Side-chain swaps in a minibinder for a bacterial nucleotidyltransferase domain protein

The target was a bacterial nucleotidyltransferase domain-containing protein.

Target sequence: MVLQKIRTNPTEALFSGYHRRILALLLMHPDQSYHVREIARLTEVPAGSLHRELKLFSESGILLREPAGNQVRYRANRECPIFAELAGILRKTVGLADVLREALTPLAAKVDVTFVFGSVAQGKEGVSSDVDVFVIGEASFANVVHAFAKTHEQLGREVNPVVMPKDSFRKKLKEGDHFVARIMKEPKLFLIGTANDLGKLAKDQPTQKSHRTRPRNSPAASRRAA

Starting binder: MKKKNKKKITAIQFKILFRLLLLIMNPDNAEEIAEFLKEVIDKKFGGKNDKEVTYEDFKEILKPFSEKYGDENAFVIFTFESYFEKILS

In silico complex, binder last:
């Protein structure tokens, strides 16, 4: 196979949700050990991928592998120097992201890109820090607020959406709007779409006729006494 | 006297933490970044996963990454700095 030499990277990159799901289960329940089949059931990770991931995590010292007769169990290694960091990241981001993503499901067709920004995305949040969420798409502010209505209670903190159509976002970015420019440089936790999707929004070419856009017409067109 | 709370982490733990951070940040070029950083880290430590990563090692790893990705991935660089400076310094 011609591509054999470069094939090592897709599986070794480990950017699937399998990494996150395995670590979340074990690191957020550090006092429990799990048989491999239990991990497979609870994480829904396929057995082949699961074996490879558990080997990686145990050899790295993040998990402890515990043989017990003809079975193997795994648990978090609390003595891992980055245990607290990994567990904290997973606890705050996995649960928060899942709640927000599910809340937006009814609006998914009207959302191009959504991400958390601000202190939560930076890992600086306090116990009751607000969750700032940027929603780019055609969904209305009212519908987004309604979609997030129950998430305040689920997360124990306020969810503050910023809602903007993609054309408005692109226009503000091209005009050098301070807020939008800063957001492009800050850490983001994506809920819908990716950083690539956001980059495409920033670079989408307008149609040629759109370049001579009427400057919004909110008042100017009314000056044409006809 | 203030005893530093610096943590001694291995090259493999360093790689796993940056990969978790990349997964969460989900940049467009996450796979490319992961391979680039893996290559820089492996070259620095001779591919030895149990070598200790110091704060100076982190800065040396981050320098070529910043040179190549600084304009497009400022958010990724900032996030790595925020986590690893706290852990290693």
């Amino acid at each position: 196979m011609v591509l054999q030499k470069i094939r090592t990277n897709p599986t070794e990159a480990l950017f699937s949700g399998y990494h996150r799901r395995i670590l979340a289960l074990l690191l957020m329940h550090p006092d429990q050990s799990y048989h491999v089949r239990e991990i497979a059931r609870l994480t829904e990770v396929p057995a082949g991928s699961l074996h490879r991931e558990l080997k990686l995590f145990s050899e790295s010292g993040i998990l402890l592998r515990e043989p017990a007769g003809n079975q193997v169990r795994y648990r978090a290694n609390r003595e891992c120097p980055i245990f607290a960091e990994l567990a904290g990241i997973l606890r705050k981001t996995v649960g928060l992201a899942d709640v927000l993503r599910e809340a937006l499901t009814p609006l998914a067709a009207k959302v191009d890109v959504t991400f958390v920004f601000g202190s939560v995305a930076q890992g600086k949040e306090g116990v009751s820090s607000d969750v700032d969420v940027f929603v780019i798409g055609e969904a209305s502010f009212a519908n987004v607020v309604h979609a997030f209505a129950k998430t305040h209670e689920q997360l124990g903190r306020e969810v503050n959406p910023v809602v903007m159509p993609k054309d408005s976002f692109r226009k503000k970015l091209k005009e050098g709007d301070h807020f939008v420019a800063r957001i492009m440089k800050e850490p983001k936790l994506f809920l819908i779409g990716t950083a690539n999707d956001l980059g495409k929004l920033a670079k989408d070419q307008p149609t040629q006729k759109s370049h001579r856009t009427r400057p919004r017409n909110s008042p100017a067109a009314s000056r044409r006494a006809a | 006297m203030k005893k530093k709370n610096k943590k001694k982490i291995t090259a493999i733990q360093f790689k796993i933490l940056f990969r978790l951070l990349l997964l969460i940040m989900n940049p467009d070029n996450a796979e490319e970044i992961a391979e680039f950083l893996k290559e820089v880290i492996d070259k620095k430590f001779g591919g030895k996963n149990d070598k200790e990563v110091t704060y100076e090692d982190f800065k040396e790893i981050l320098k070529p990454f910043s040179e190549k990705y600084g304009d497009e991935n400022a958010f990724v660089i900032f996030t790595f700095e925020s986590y690893f400076e706290k852990i290693l310094s």

However plausible they seem, all the structures and binding effects here were computed, not measured.

The first mutant combined L to V at position 17, L to A at 22 and A to V at 34, and it ranked far below the starting design. In the binder's first helix, L17 had reached target I82 and L86, while the shorter valine reached only L86. Positions 22 and 34 both lost their hold on target F15. Thinner packing on two hydrophobic patches probably contributed.

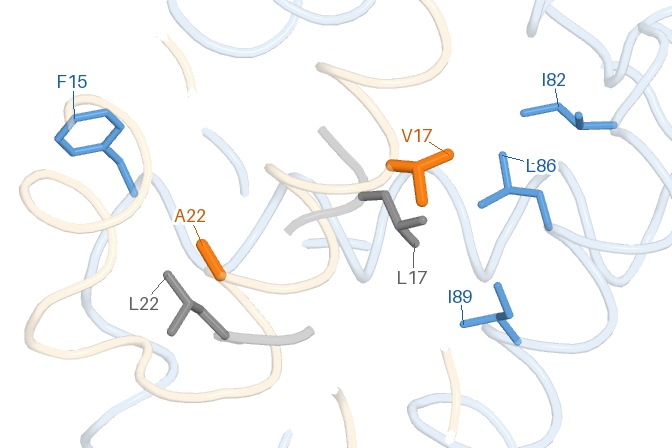
L to V at 17 and L to A at 22 near target F15, I82 and L86, with old side chains gray, new ones orange and target residues blue. Only one of the repeated predictions is pictured each time, with dashes for its possible hydrogen bonds; the text follows the consensus of the predictions, so the two can differ.

With L to M at position 20, the ranking was essentially unchanged. Leucine had rested on target L90, and the flexible methionine also reached target R20, L23 and L86. The binder shifted and lost contacts with target P187, T194 and N196, perhaps offsetting that gain.

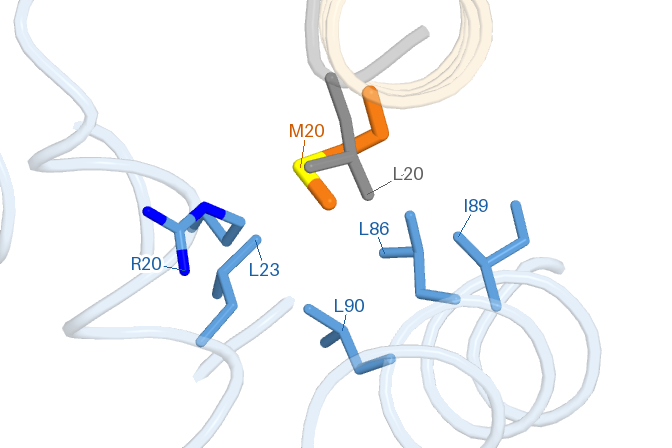
L to M at 20 among target R20, L23, L86 and L90.

A to W at position 74 and T to I at 79 were strongly disfavored by the calculation. In the fourth helix, A74 had no lasting target contact and T79 only grazed target P187. The added bulk may have been hard to accommodate, but the mutant could not be placed reliably.

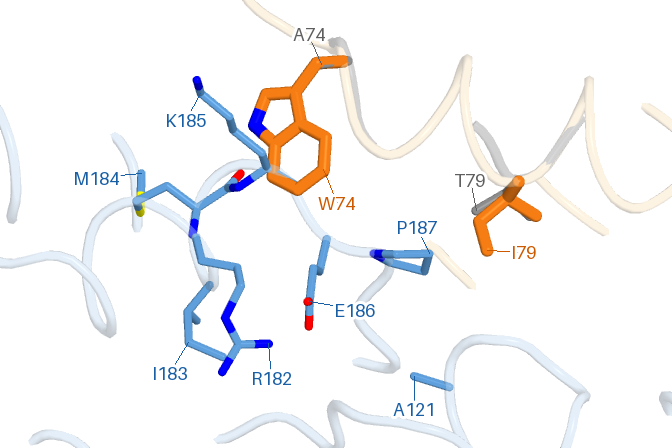
A to W at 74 and T to I at 79, overlaid on the earlier pose near target A121 and R182 through P187.

Pairing L to V at position 20 with E to S at 31 scored below the starting design. Valine touched target L86 instead of L90, and may have been too short to fill the site. Position 31, in the second helix, only brushed the target before and after.

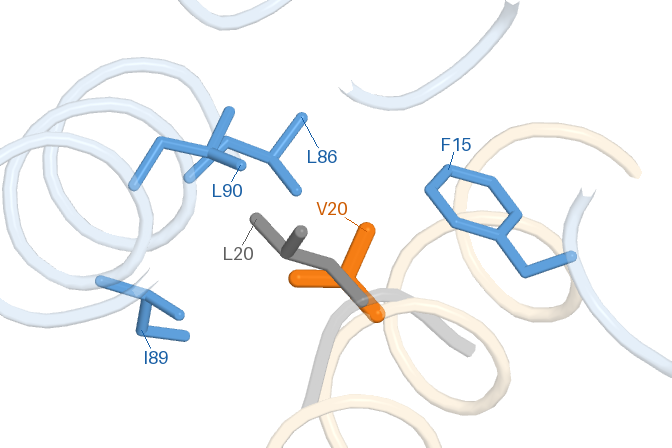
L to V at 20 near target L86, I89 and L90.

K to R at position 7, I to F at 16 and L to R at 20 together ranked far worse. I16 had nestled against target L56, F57 and I62, where a ring might crowd, and arginine brought a charge to the hydrophobic site by target L90. With no trustworthy pose, these remained guesses.

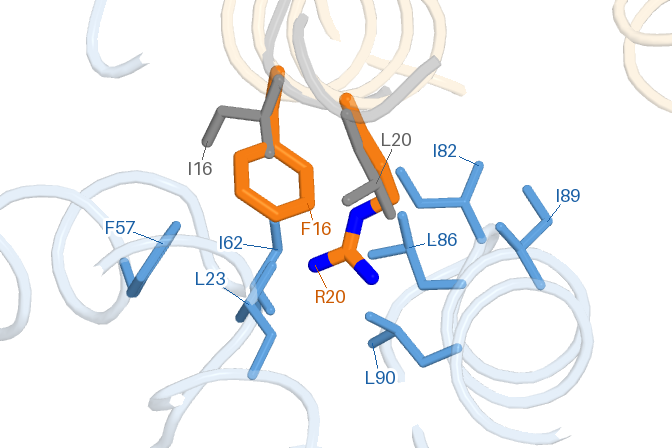
I to F at 16 and L to R at 20, overlaid on the earlier pose near target F57, I62, L86 and L90.

After F to L at position 18, the modelled interface improved, and this mutant became the current lead. Neither side chain in this first-helix position held on to the target. The binder shifted, bringing its L21 onto target I89 and losing contacts with target P187, T194 and N196. Methionine at 20 had produced the same exchange without benefit, so the contacts did not explain the gain.

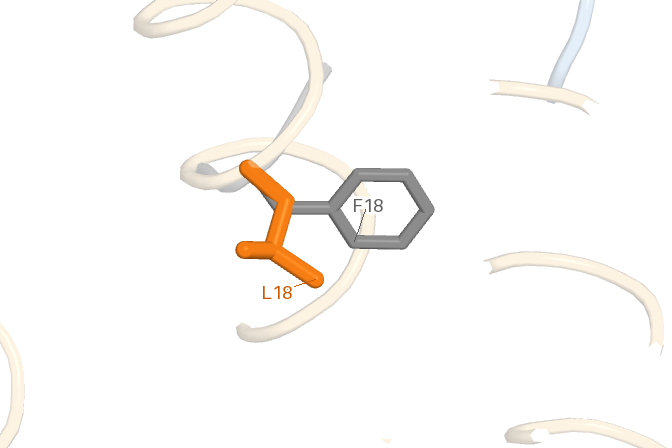
F to L at 18, with no target residue close enough to draw.

The next mutant carried I to L at position 33, F to L at 80 and E to Y at 81, and scored far below the current lead. None of these residues, in the second and fourth helices, engaged the target before or after. Binder Y83 came off target I89, suggesting an indirect effect through the binder's own packing.

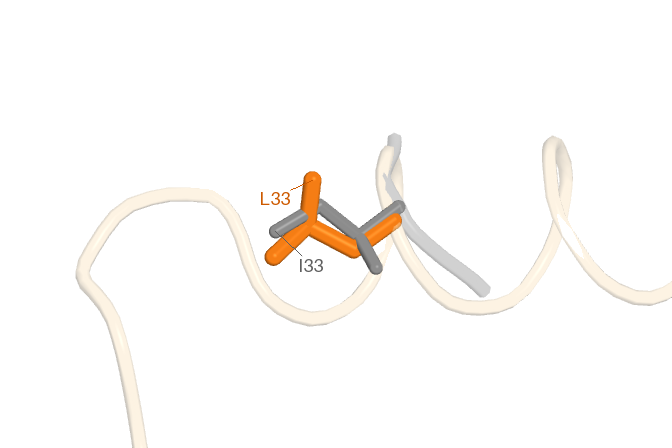
I to L at 33, with the old binder overlaid on the new pose and no target residue nearby.

K to R at position 7 with R to E at 19 ranked higher, and both swaps entered the current lead. In the opening loop, arginine kept lysine's salt bridge to target E85, along with its packing and backbone hydrogen bond at target P81. In the first helix, R19 had simply leaned on target F15. Glutamate kept that contact and added hydrogen bonds to target H19 and the backbone of S16. An acid plausibly suited this spot near target R20 better than another positive charge, though the swap was not tested alone.

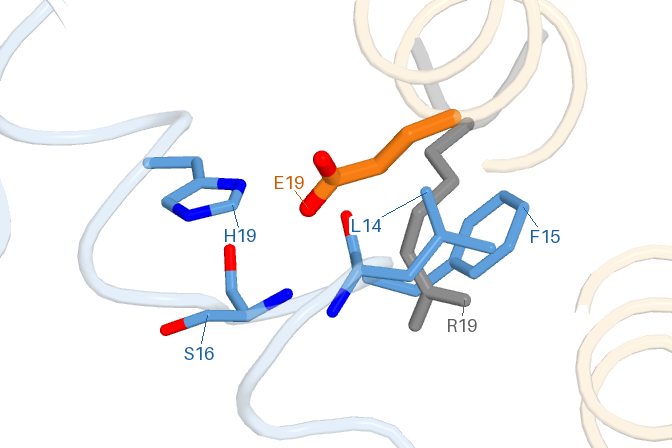
R to E at 19 by target F15, S16 and H19, with the old binder overlaid on the new pose.

The calculation favored F to M at position 14, I to S at 24 and D to E at 28, and all three joined the current lead. Positions 14 and 28 had no persistent target contact in either form. I24, in the first helix, had packed against target I89 and T93, whereas serine just skimmed I89. The contacts offered no clear reason for the gain.

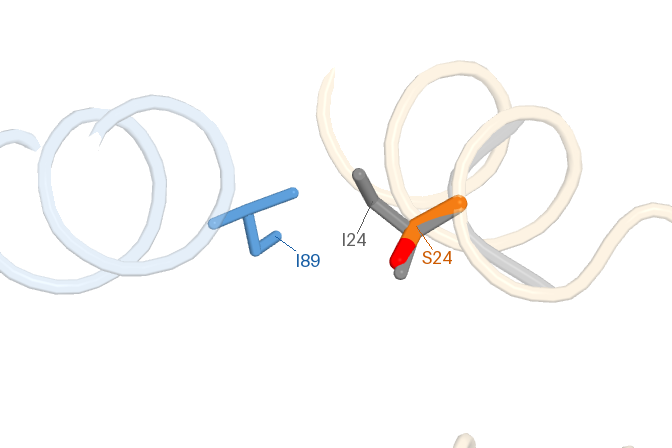
I to S at 24 beside target I89, with the old binder overlaid on the new pose.

With L to F at position 17 and E to A at 19, the modelled interface deteriorated. Phenylalanine kept target L86 but traded I82 for E85 and I89, and binder L20 slipped off target L86. Alanine lay against target L14 and F15 but could not hydrogen bond to H19. The displaced packing, the missing bond or both may have been responsible.

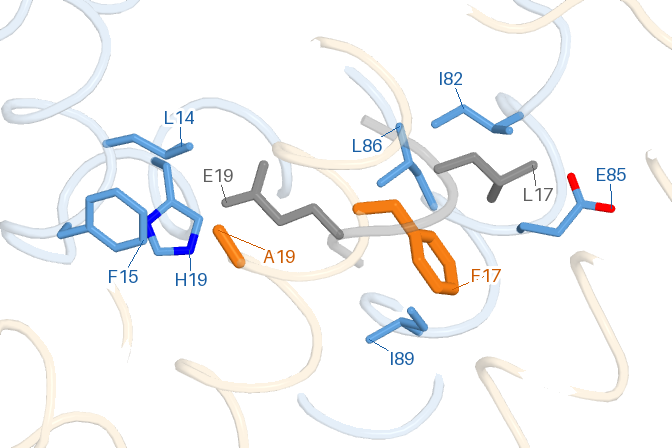
L to F at 17 and E to A at 19 near target F15, H19, I82 and L86.

M to H at position 1, L to M at 20 and E to K at 39 ranked about level with the current lead. Positions 1 and 39 stayed clear of the target. Methionine at 20 kept target L86 and I89 and exchanged L90 for H19 and R20, again looking like a workable substitute for leucine.

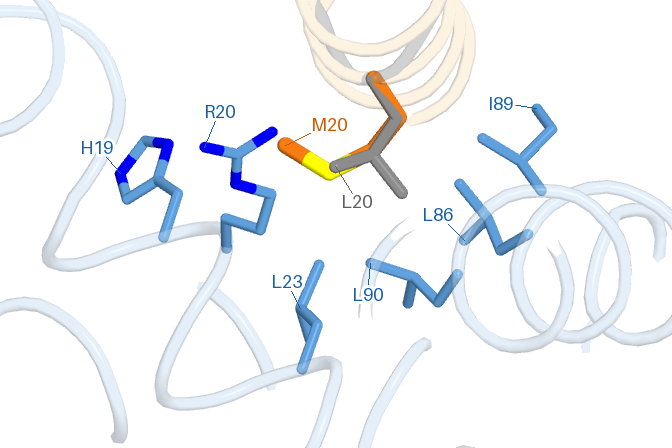
L to M at 20 among target H19, R20, L86, I89 and L90, with the old binder overlaid on the new pose.

E to Q at position 35 scored about the same as the current lead. This second-helix glutamate had only grazed target L14, and glutamine made no lasting contact, so the charge apparently mattered little.

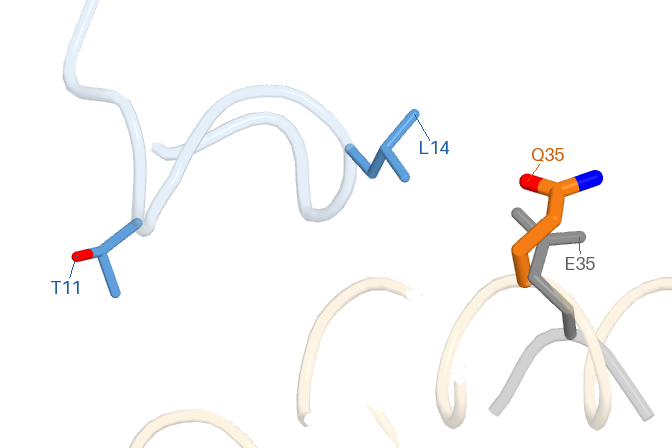
E to Q at 35 near target T11 and L14.

A mutant with I to L at position 9, L to I at 22 and Y to H at 83 ranked much lower. The loop residue at 9 gave up its packing on target P81, position 22 lost target F15, and histidine at 83 kept target E85 but not I89. Binder R7 also lost its salt bridge. These modest-looking swaps seemed to loosen several anchors at once.

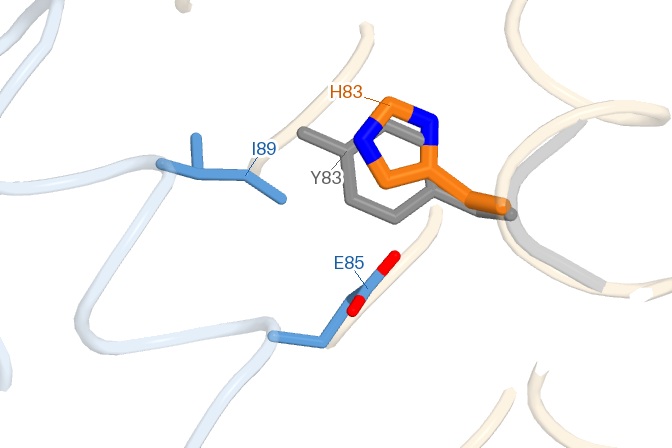
Y to H at 83 beside target E85 and I89, with the old binder overlaid on the new pose.

K to N at position 2 and D to N at 50 left the ranking about where it was. Neither loop residue had been engaged, and the only new contact was a faint one between binder N50 and target E59.

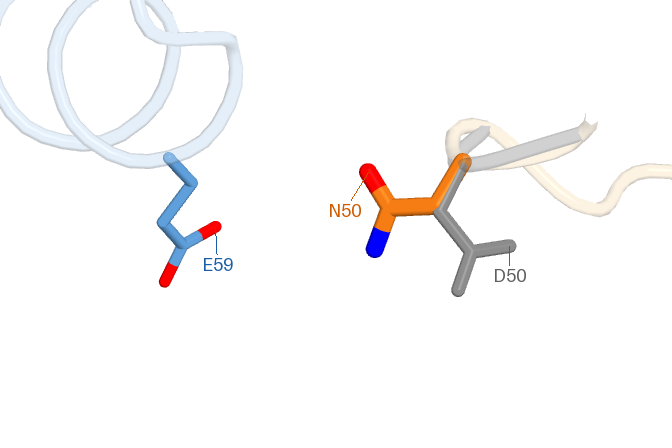
D to N at 50 near target E59, with the old binder overlaid on the new pose.

N to G at position 29 with K to A at 51 was neither favored nor disfavored. The binder shifted, but neither loop position had a steady target contact before or after.

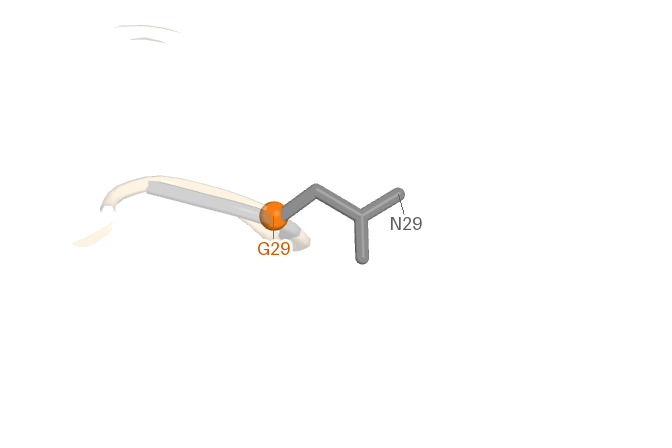
N to G at 29, with the old binder overlaid on the new pose and no target residue nearby.

The best design overall carried R7, M14, L18, E19, S24 and E28. It ranked far above the start, with a confidently predicted interface.

Final binder: MKKKNKRKITAIQMKILLELLLLSMNPENAEEIAEFLKEVIDKKFGGKNDKEVTYEDFKEILKPFSEKYGDENAFVIFTFESYFEKILS

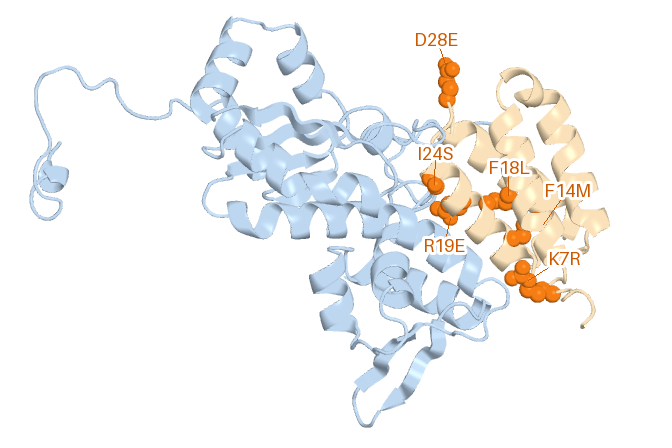
The final complex, with the target pale blue, the binder pale orange and side chains that differ from the start as orange spheres.

The predictions favored a largely hydrophobic first helix on the binder: I12 and I16 against target L56, F57, S60 and I62, and L17, L20 and L21 across target I82, L86, I89 and L90. Methionine also served at 20. Binder L22, L23, A30 and A34 gathered around target F15, while I9 rested on target P81 and Y83 on target E85 and I89. The favored polar contacts were a positive residue at 7 for target E85, glutamine at 13 for the backbone of target S60, and glutamate at 19 for target H19.

The calculation disfavored mutants that included valine or phenylalanine at 17, valine or arginine at 20, alanine or isoleucine at 22, histidine at 83, or extra bulk at 16, 74 and 79. Each came with other swaps, so these are cautions about combinations. Positions away from the target also deserved care, since changes there accompanied both predicted gains and large predicted losses.